# Mutating a nanobody against the ribonuclease P protein component

The target is the ribonuclease P protein component from the Terrabacteria group.

Target sequence: MNRKYSLKKNRDIEKLIQAKHSVGNKYYAIYYQSGDLKIAVSPSRKIKSAVARNYEKRVAKEILRPLLPNLSGITMLLIIKNTVQELSFIEKKDQIEFLIKKIIKEKK

Starting nanobody, numbered sequentially along the chain: EVKLVESGGGLVQPGGSLRLSCAASGSTGIFSAMGWYRQTPGKQRDLVADIISDGSAKYGDSVKGRFTISRDNTKNTVYLQMNSLKPEDTAVYYCYGVDGSYSTYWGQGTQVTVSS

In silico complex, binder last:
Amino acid sequence: MNRKYSLKKNRDIEKLIQAKHSVGNKYYAIYYQSGDLKIAVSPSRKIKSAVARNYEKRVAKEILRPLLPNLSGITMLLIIKNTVQELSFIEKKDQIEFLIKKIIKEKK
Amino acid sequence: EVKLVESGGGLVQPGGSLRLSCAASGSTGIFSAMGWYRQTPGKQRDLVADIISDGSAKYGDSVKGRFTISRDNTKNTVYLQMNSLKPEDTAVYYCYGVDGSYSTYWGQGTQVTVSS
Repeated sequence: MNRKYSLKKNRDIEKLIQAKHSVGNKYYAIYYQSGDLKIAVSPSRKIKSAVARNYEKRVAKEILRPLLPNLSGITMLLIIKNTVQELSFIEKKDQIEFLIKKIIKEKK
Repeated sequence: EVKLVESGGGLVQPGGSLRLSCAASGSTGIFSAMGWYRQTPGKQRDLVADIISDGSAKYGDSVKGRFTISRDNTKNTVYLQMNSLKPEDTAVYYCYGVDGSYSTYWGQGTQVTVSS
């Protein structure tokens, strides 16, 4: 994913969580607000292996990359829950897309 | 039209090796993910391995350490090196691919049989 879309500062990430706009399911949660298109992806610490955490982060970024044109005007944090380790890539794609569609419908 | 074509299946003795290949034809651009599922009669398909465009891979628990997945993005081809094969690995192996528009494609399957 292009670095200009990366949300990097802890303070900005904390503001997203406090903004109370979120969608989620068993596998992922997304906190979001209106703003520049910036995205952070954060794997849960319950995913014990650093290798596993990096893999899940890279998968989520790969899934989000083609969706970026639909996310203009949204700043978001995607949280990856430990339960994603049960899923194939295809299942992860479906779960993330479902949440993204909810965000787009709710007018950000 | 995008098609996935598997090759490399066959009959092998326990402890042997096989290398599966799956090539995509008719595709434009690099697939976001490619991988392998397998199915024995009367059971659901199980993930064997998948690999995303940057080379990061995941394996099913029963094949970790014995199988290695790799891909060639210039050919939109995925490979599965299967070592130390066991009778339990006997199955039809299906290739899958997810393109950049997130359309999912499945191959027709190739039989792998591990038997003395």

All structures and binding effects here are model predictions, so experiments might show something different.

## Round 1: S56E

With S56E in CDR2, the nanobody ranks lower than the starting design, which remains the current lead. Ser56 only grazes the target's Tyr55 and Arg58, and the mutant cannot be placed reliably. A nearby arginine is evidently not enough to make an acid useful here.

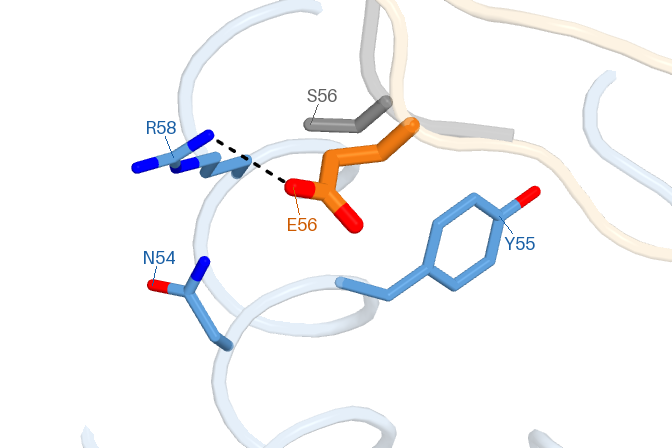
S56E beside target Asn54, Tyr55 and Arg58, with the old side chain in gray, the new one in orange and target residues in blue. Each close-up shows one of several predicted models, with close polar atoms joined by dashes; the description keeps to bonds found in a majority of the models.

## Round 2: A57W

Predicted affinity decreases with A57W, one step further along CDR2. Ala57 sits at the edge of target Tyr55, and with tryptophan there is no dependable binding pose. The large ring may be hard to accommodate.

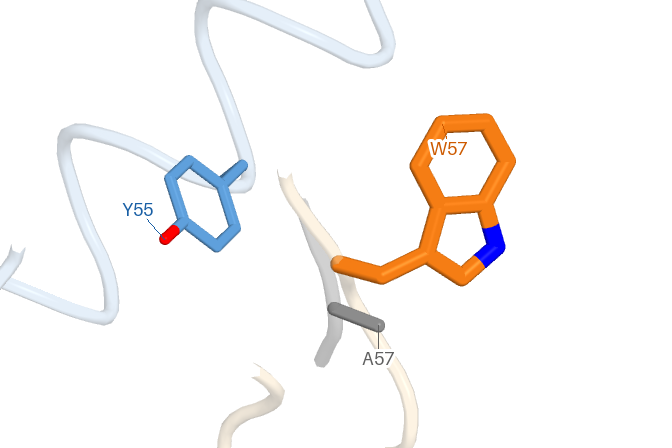
A57W next to target Tyr55.

## Round 3: A57L

A57L also ranks lower than the starting design. Alanine's light contact with target Tyr55 again gives way to an uncertain pose. Since both aromatic and aliphatic replacements lose ground, this position probably prefers a small residue.

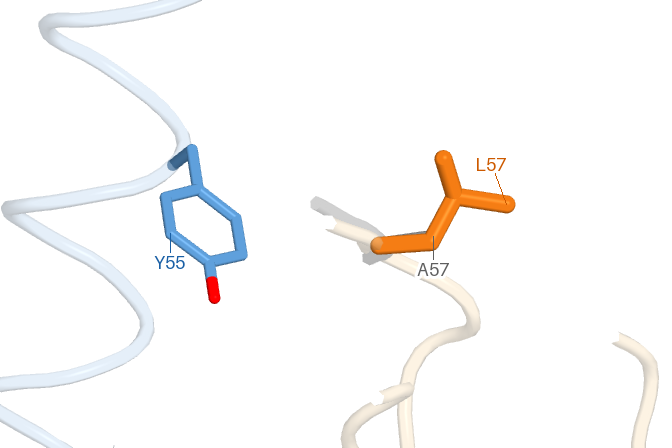
A57L next to target Tyr55.

## Round 4: S53R

The modelled interaction gets stronger with S53R in CDR2, and this design becomes the current lead. Ser53 hydrogen-bonds to target Glu62, whereas arginine lies against that glutamate and forms a salt bridge. The charge pairing and added contact seem to outweigh any repulsion from the target's nearby Arg65.

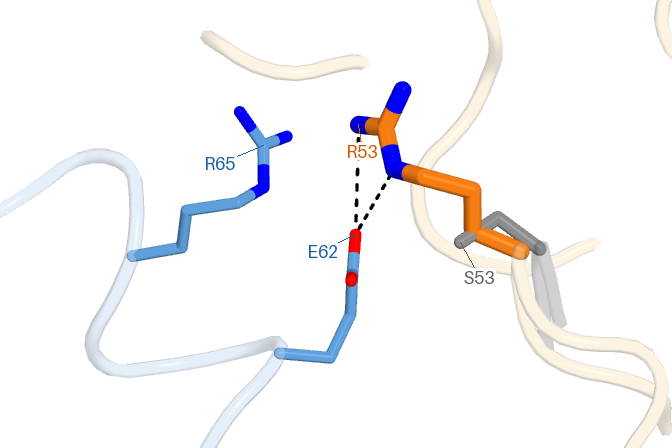
S53R with target Glu62 and Arg65.

## Round 5: R53E

Reversing that charge with R53E decreases predicted affinity sharply, so Arg53 stays. Glutamate cannot keep the salt bridge to target Glu62, and no convincing pose emerges. Taken together, serine, arginine and glutamate suggest that this position responds more to the target's Glu62 than to its Arg65.

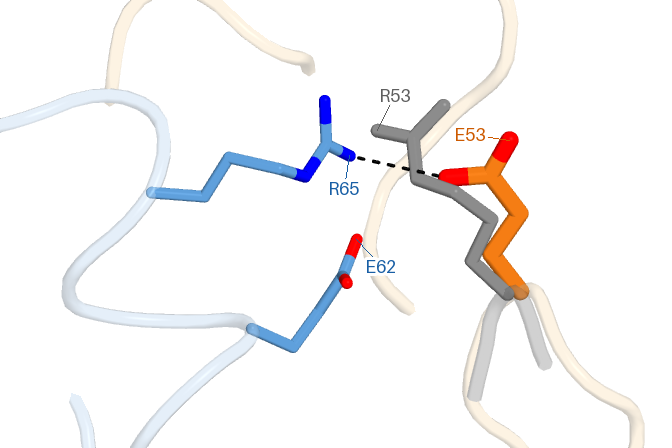
R53E with target Glu62 and Arg65.

## Round 6: I52G

I52G in CDR2 ranks far lower than the current lead. Ile52 nestles against target Arg58, Val59 and Phe89, and without its side chain the nanobody has no well-defined placement. Glycine probably empties a hydrophobic part of the interface and may also loosen the loop.

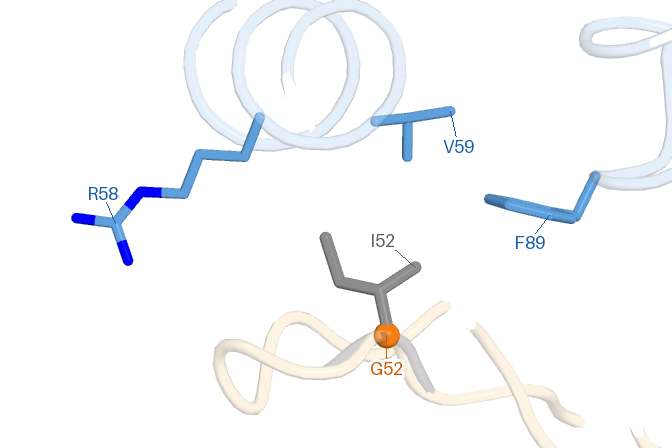
I52G laid onto the earlier design's pose, with target Arg58, Val59 and Phe89.

## Round 7: T104R

T104R in CDR3 leaves predicted affinity essentially unchanged and is not kept. Arginine rests on target Ile90, which threonine only brushes, and binder Ser56 gains contact with target Arg58. Meanwhile, binder Lys58 loses its hydrogen bond to the target's Leu87 backbone, and binder Tyr102 loses its packing with target Ile63. The gains and losses may simply cancel.

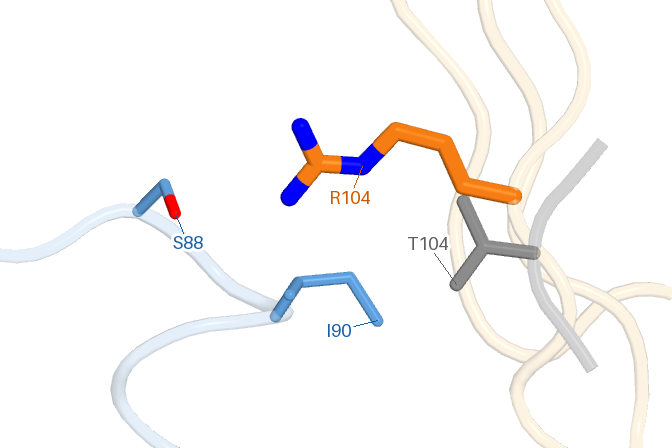
T104R near target Ser88 and Ile90.

## Round 8: Y102E

Y102E in CDR3 ranks about level with the current lead, which keeps its tyrosine. That residue lies against target Ile63, Pro66 and Lys93 and hydrogen-bonds to the Ile63 backbone. Glutamate retains the Pro66 contact and makes a backbone hydrogen bond with Lys93, but approaches the like charge of target Glu97. Binder Val98 also picks up contact with Lys93, perhaps helping to offset the missing ring.

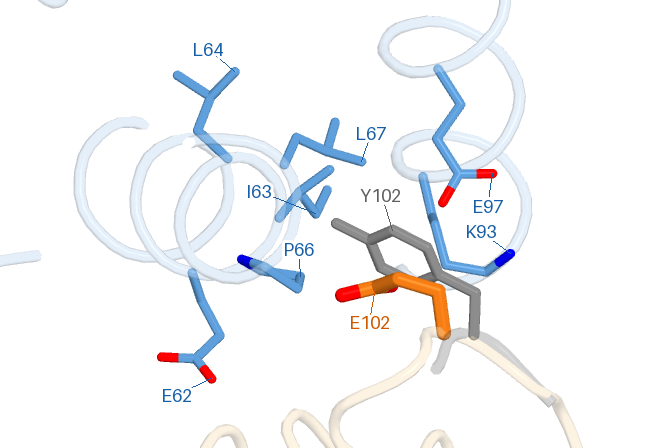
Y102E among target Ile63, Pro66, Leu67, Lys93 and Glu97.

## Round 9: S32T

The modelled interaction gets weaker with S32T in CDR1. Ser32 touches and hydrogen-bonds to target Glu62, while threonine only skims the target's Glu62 and Phe89. Binder Arg53 also stops lying against Glu62, so the extra methyl group may be disturbing the arrangement around that acid.

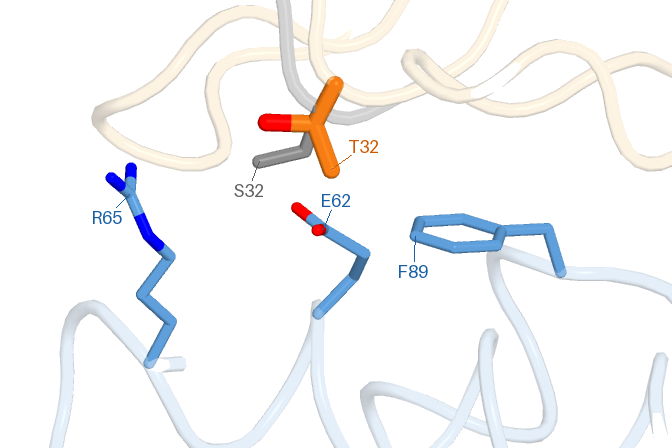
S32T with target Glu62, Arg65 and Phe89.

## Round 10: I52P

I52P decreases predicted affinity. Proline keeps isoleucine's contact with target Phe89 but loses those with Arg58 and Val59, and the nanobody shifts. Binder Asp50 now meets target Ser88 and Phe89 and hydrogen-bonds to the Ile90 backbone, giving up its bond to Tyr55. Binder Ser32 also loses its hold on target Glu62. The new contacts apparently do not repay the losses.

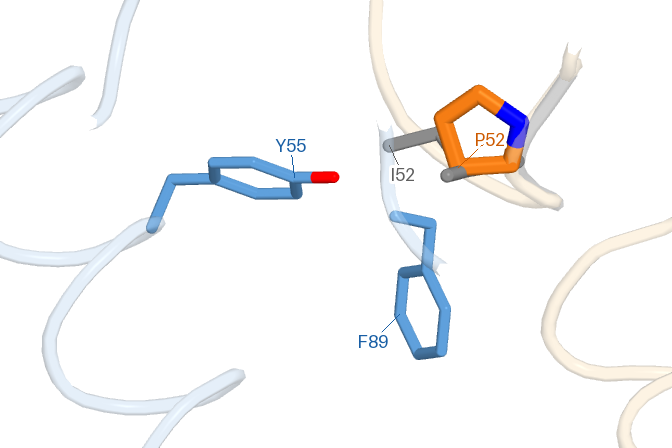
I52P with the old binder laid onto the new pose, beside target Tyr55 and Phe89.

## Round 11: K58E

With K58E in CDR2, the modelled interaction gets much weaker. The binder's Lys58 lies along target Tyr55 and hydrogen-bonds to the backbone of target Gln85 and Leu87. Glutamate cannot donate to backbone carbonyls, which may explain why the mutant lacks a reliable pose. Relieving the like-charge approach to target Lys92 does not appear to compensate.

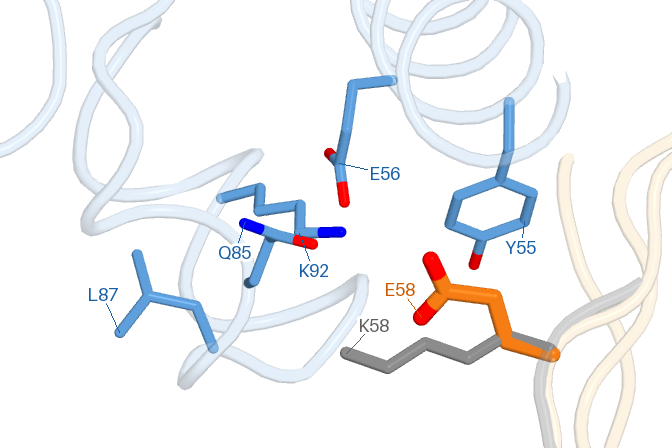
K58E laid onto the earlier design's pose, with target Tyr55, Glu56, Gln85, Leu87 and Lys92.

## Round 12: I52Y

Predicted affinity decreases steeply with I52Y. Isoleucine's fit against target Arg58, Val59 and Phe89 gives way to an unresolved binding mode, plausibly because the ring is too large. With glycine and proline also ranking lower, the site seems to select for both size and shape.

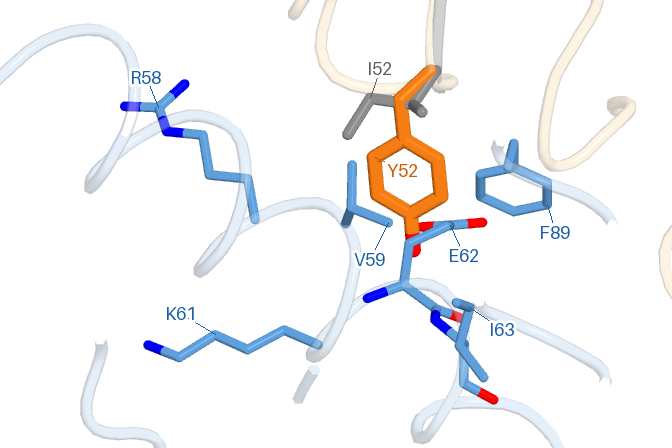
I52Y laid onto the earlier design's pose, among target Arg58, Val59, Glu62 and Phe89.

## Round 13: D50L

D50L in CDR2 ranks far lower than the current lead. Asp50 hydrogen-bonds to target Tyr55, which leucine's side chain cannot do, and the mutant's placement becomes uncertain. The tyrosine hydroxyl likely needs a polar partner here.

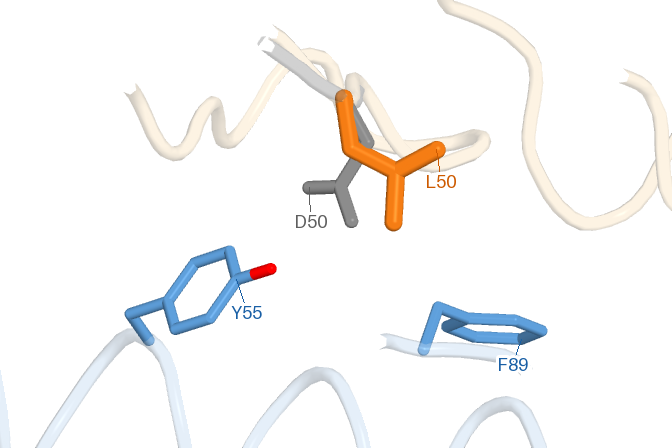
D50L laid onto the earlier design's pose, with target Tyr55 and Phe89.

## Round 14: D54N

D54N in CDR2 makes the modelled interaction weaker. Asp54 forms a salt bridge with target Arg58, whereas asparagine makes only marginal contact. The two side chains are nearly the same shape, which points to the negative charge as the useful feature.

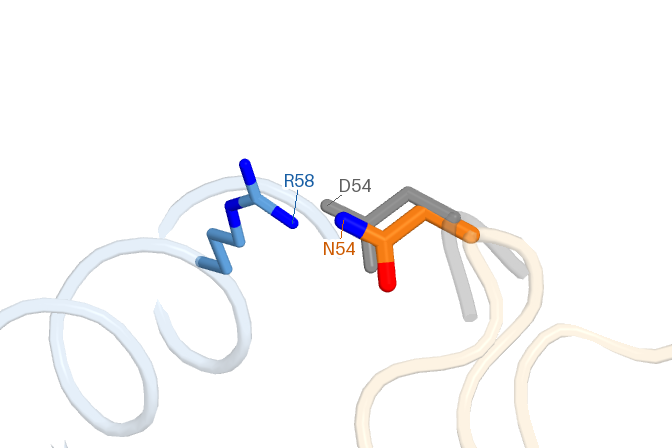
D54N beside target Arg58.

## Round 15: D50E

Predicted affinity increases with D50E, making D50E + S53R the current lead. Glutamate preserves the hydrogen bond to target Tyr55. Elsewhere, binder Lys58 loses its bond to the target's Leu87 backbone, and binder Tyr102 no longer rests on target Ile63. The longer acid may reach Tyr55 more comfortably, but the contacts alone do not explain the gain.

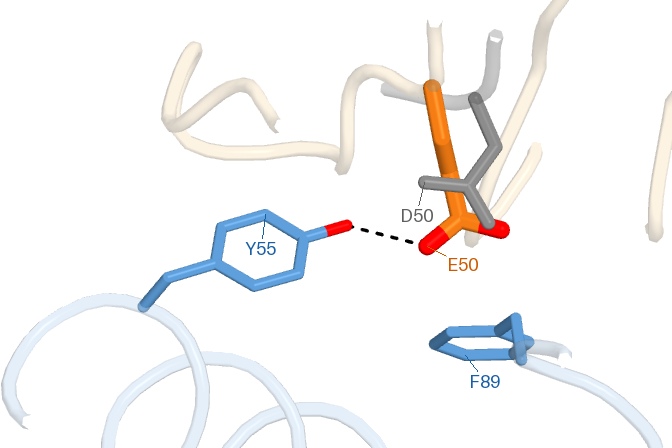
D50E with target Tyr55 and Phe89.

## Round 16: Y102H

Y102H ranks higher and joins the current lead. At this stage Tyr102 rests on target Pro66 and Lys93. Histidine keeps those contacts and adds the target's Ile63, Leu67 and Glu97, with hydrogen bonds to the Ile63 backbone and Glu97 and a backbone hydrogen bond with Lys93. Its compact ring, able to donate and accept hydrogen bonds, seems well suited to this partly polar pocket.

Changes around target Ser88 may contribute too: it gains a hydrogen bond with binder Tyr37 and contacts with binder Leu47 and Glu50.

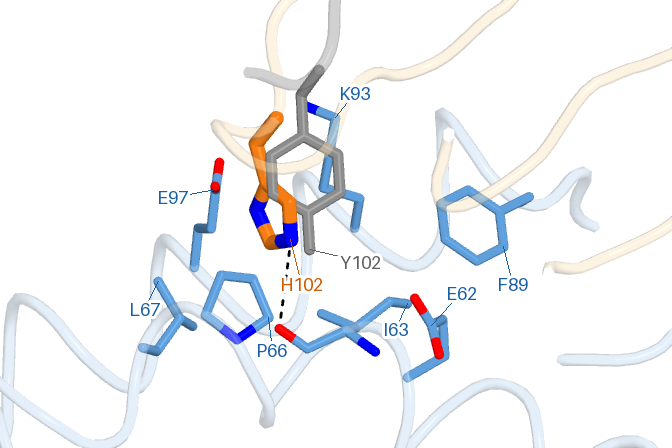
Y102H among target Ile63, Pro66, Leu67, Lys93 and Glu97.

## Round 17: S32G

S32G makes no appreciable difference to predicted affinity, and Ser32 is retained. Glycine gives up the hydrogen bond to target Glu62 and the close contacts with Glu62 and Phe89, while binder Arg53 settles against target Arg65. The hydroxyl therefore looks dispensable in this design, suggesting that threonine's earlier penalty comes from its branched shape.

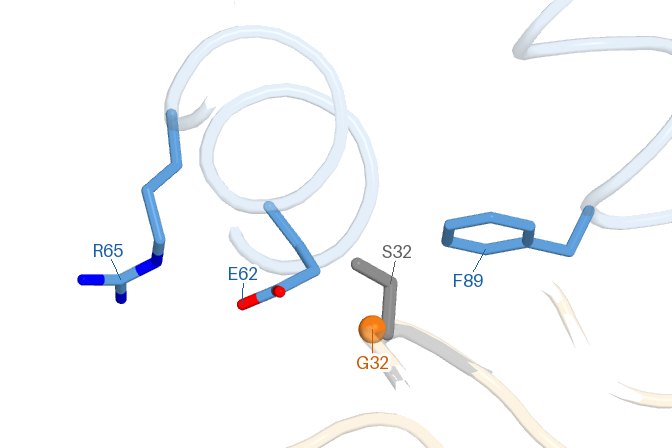
S32G with target Glu62, Arg65 and Phe89.

## What this target wants from a binder

The best design carries D50E + S53R + Y102H. It ranks far higher than the starting nanobody, and its interface is predicted with confidence.

Final sequence: EVKLVESGGGLVQPGGSLRLSCAASGSTGIFSAMGWYRQTPGKQRDLVAEIIRDGSAKYGDSVKGRFTISRDNTKNTVYLQMNSLKPEDTAVYYCYGVDGSHSTYWGQGTQVTVSS

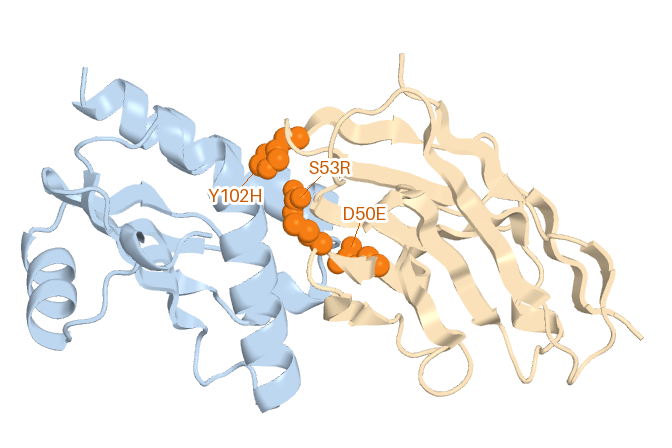
The final complex, with the target in pale blue, the binder in pale orange and side chains that differ from the start as orange spheres.

The predictions favor an interface carried largely by CDR2, with binder Ile52 seated against target Arg58, Val59 and Phe89. Around it they favor matched polar partners: an acid at 50, preferably glutamate, for target Tyr55; arginine at 53 for target Glu62; aspartate at 54 for target Arg58; and lysine at 58 for the target backbone at Gln85 and Leu87.

In CDR3, histidine is the best residue tried at 102, where it spans target Ile63 and Glu97. The binder's Ala33 and Val98 cover target Phe89, and its Tyr96 and Trp106 cover target Ile90, although no mutation tests their importance. Glycine at 32, glutamate at 102 and arginine at 104 are tolerated without predicted benefit in the designs where they are tried.

The predictions most strongly disfavor glutamate at binder positions 53 or 58, leucine at 50, and glycine or tyrosine at 52. They also argue against proline at 52, neutralizing Asp54, glutamate at 56, bulky residues at 57 and threonine at 32.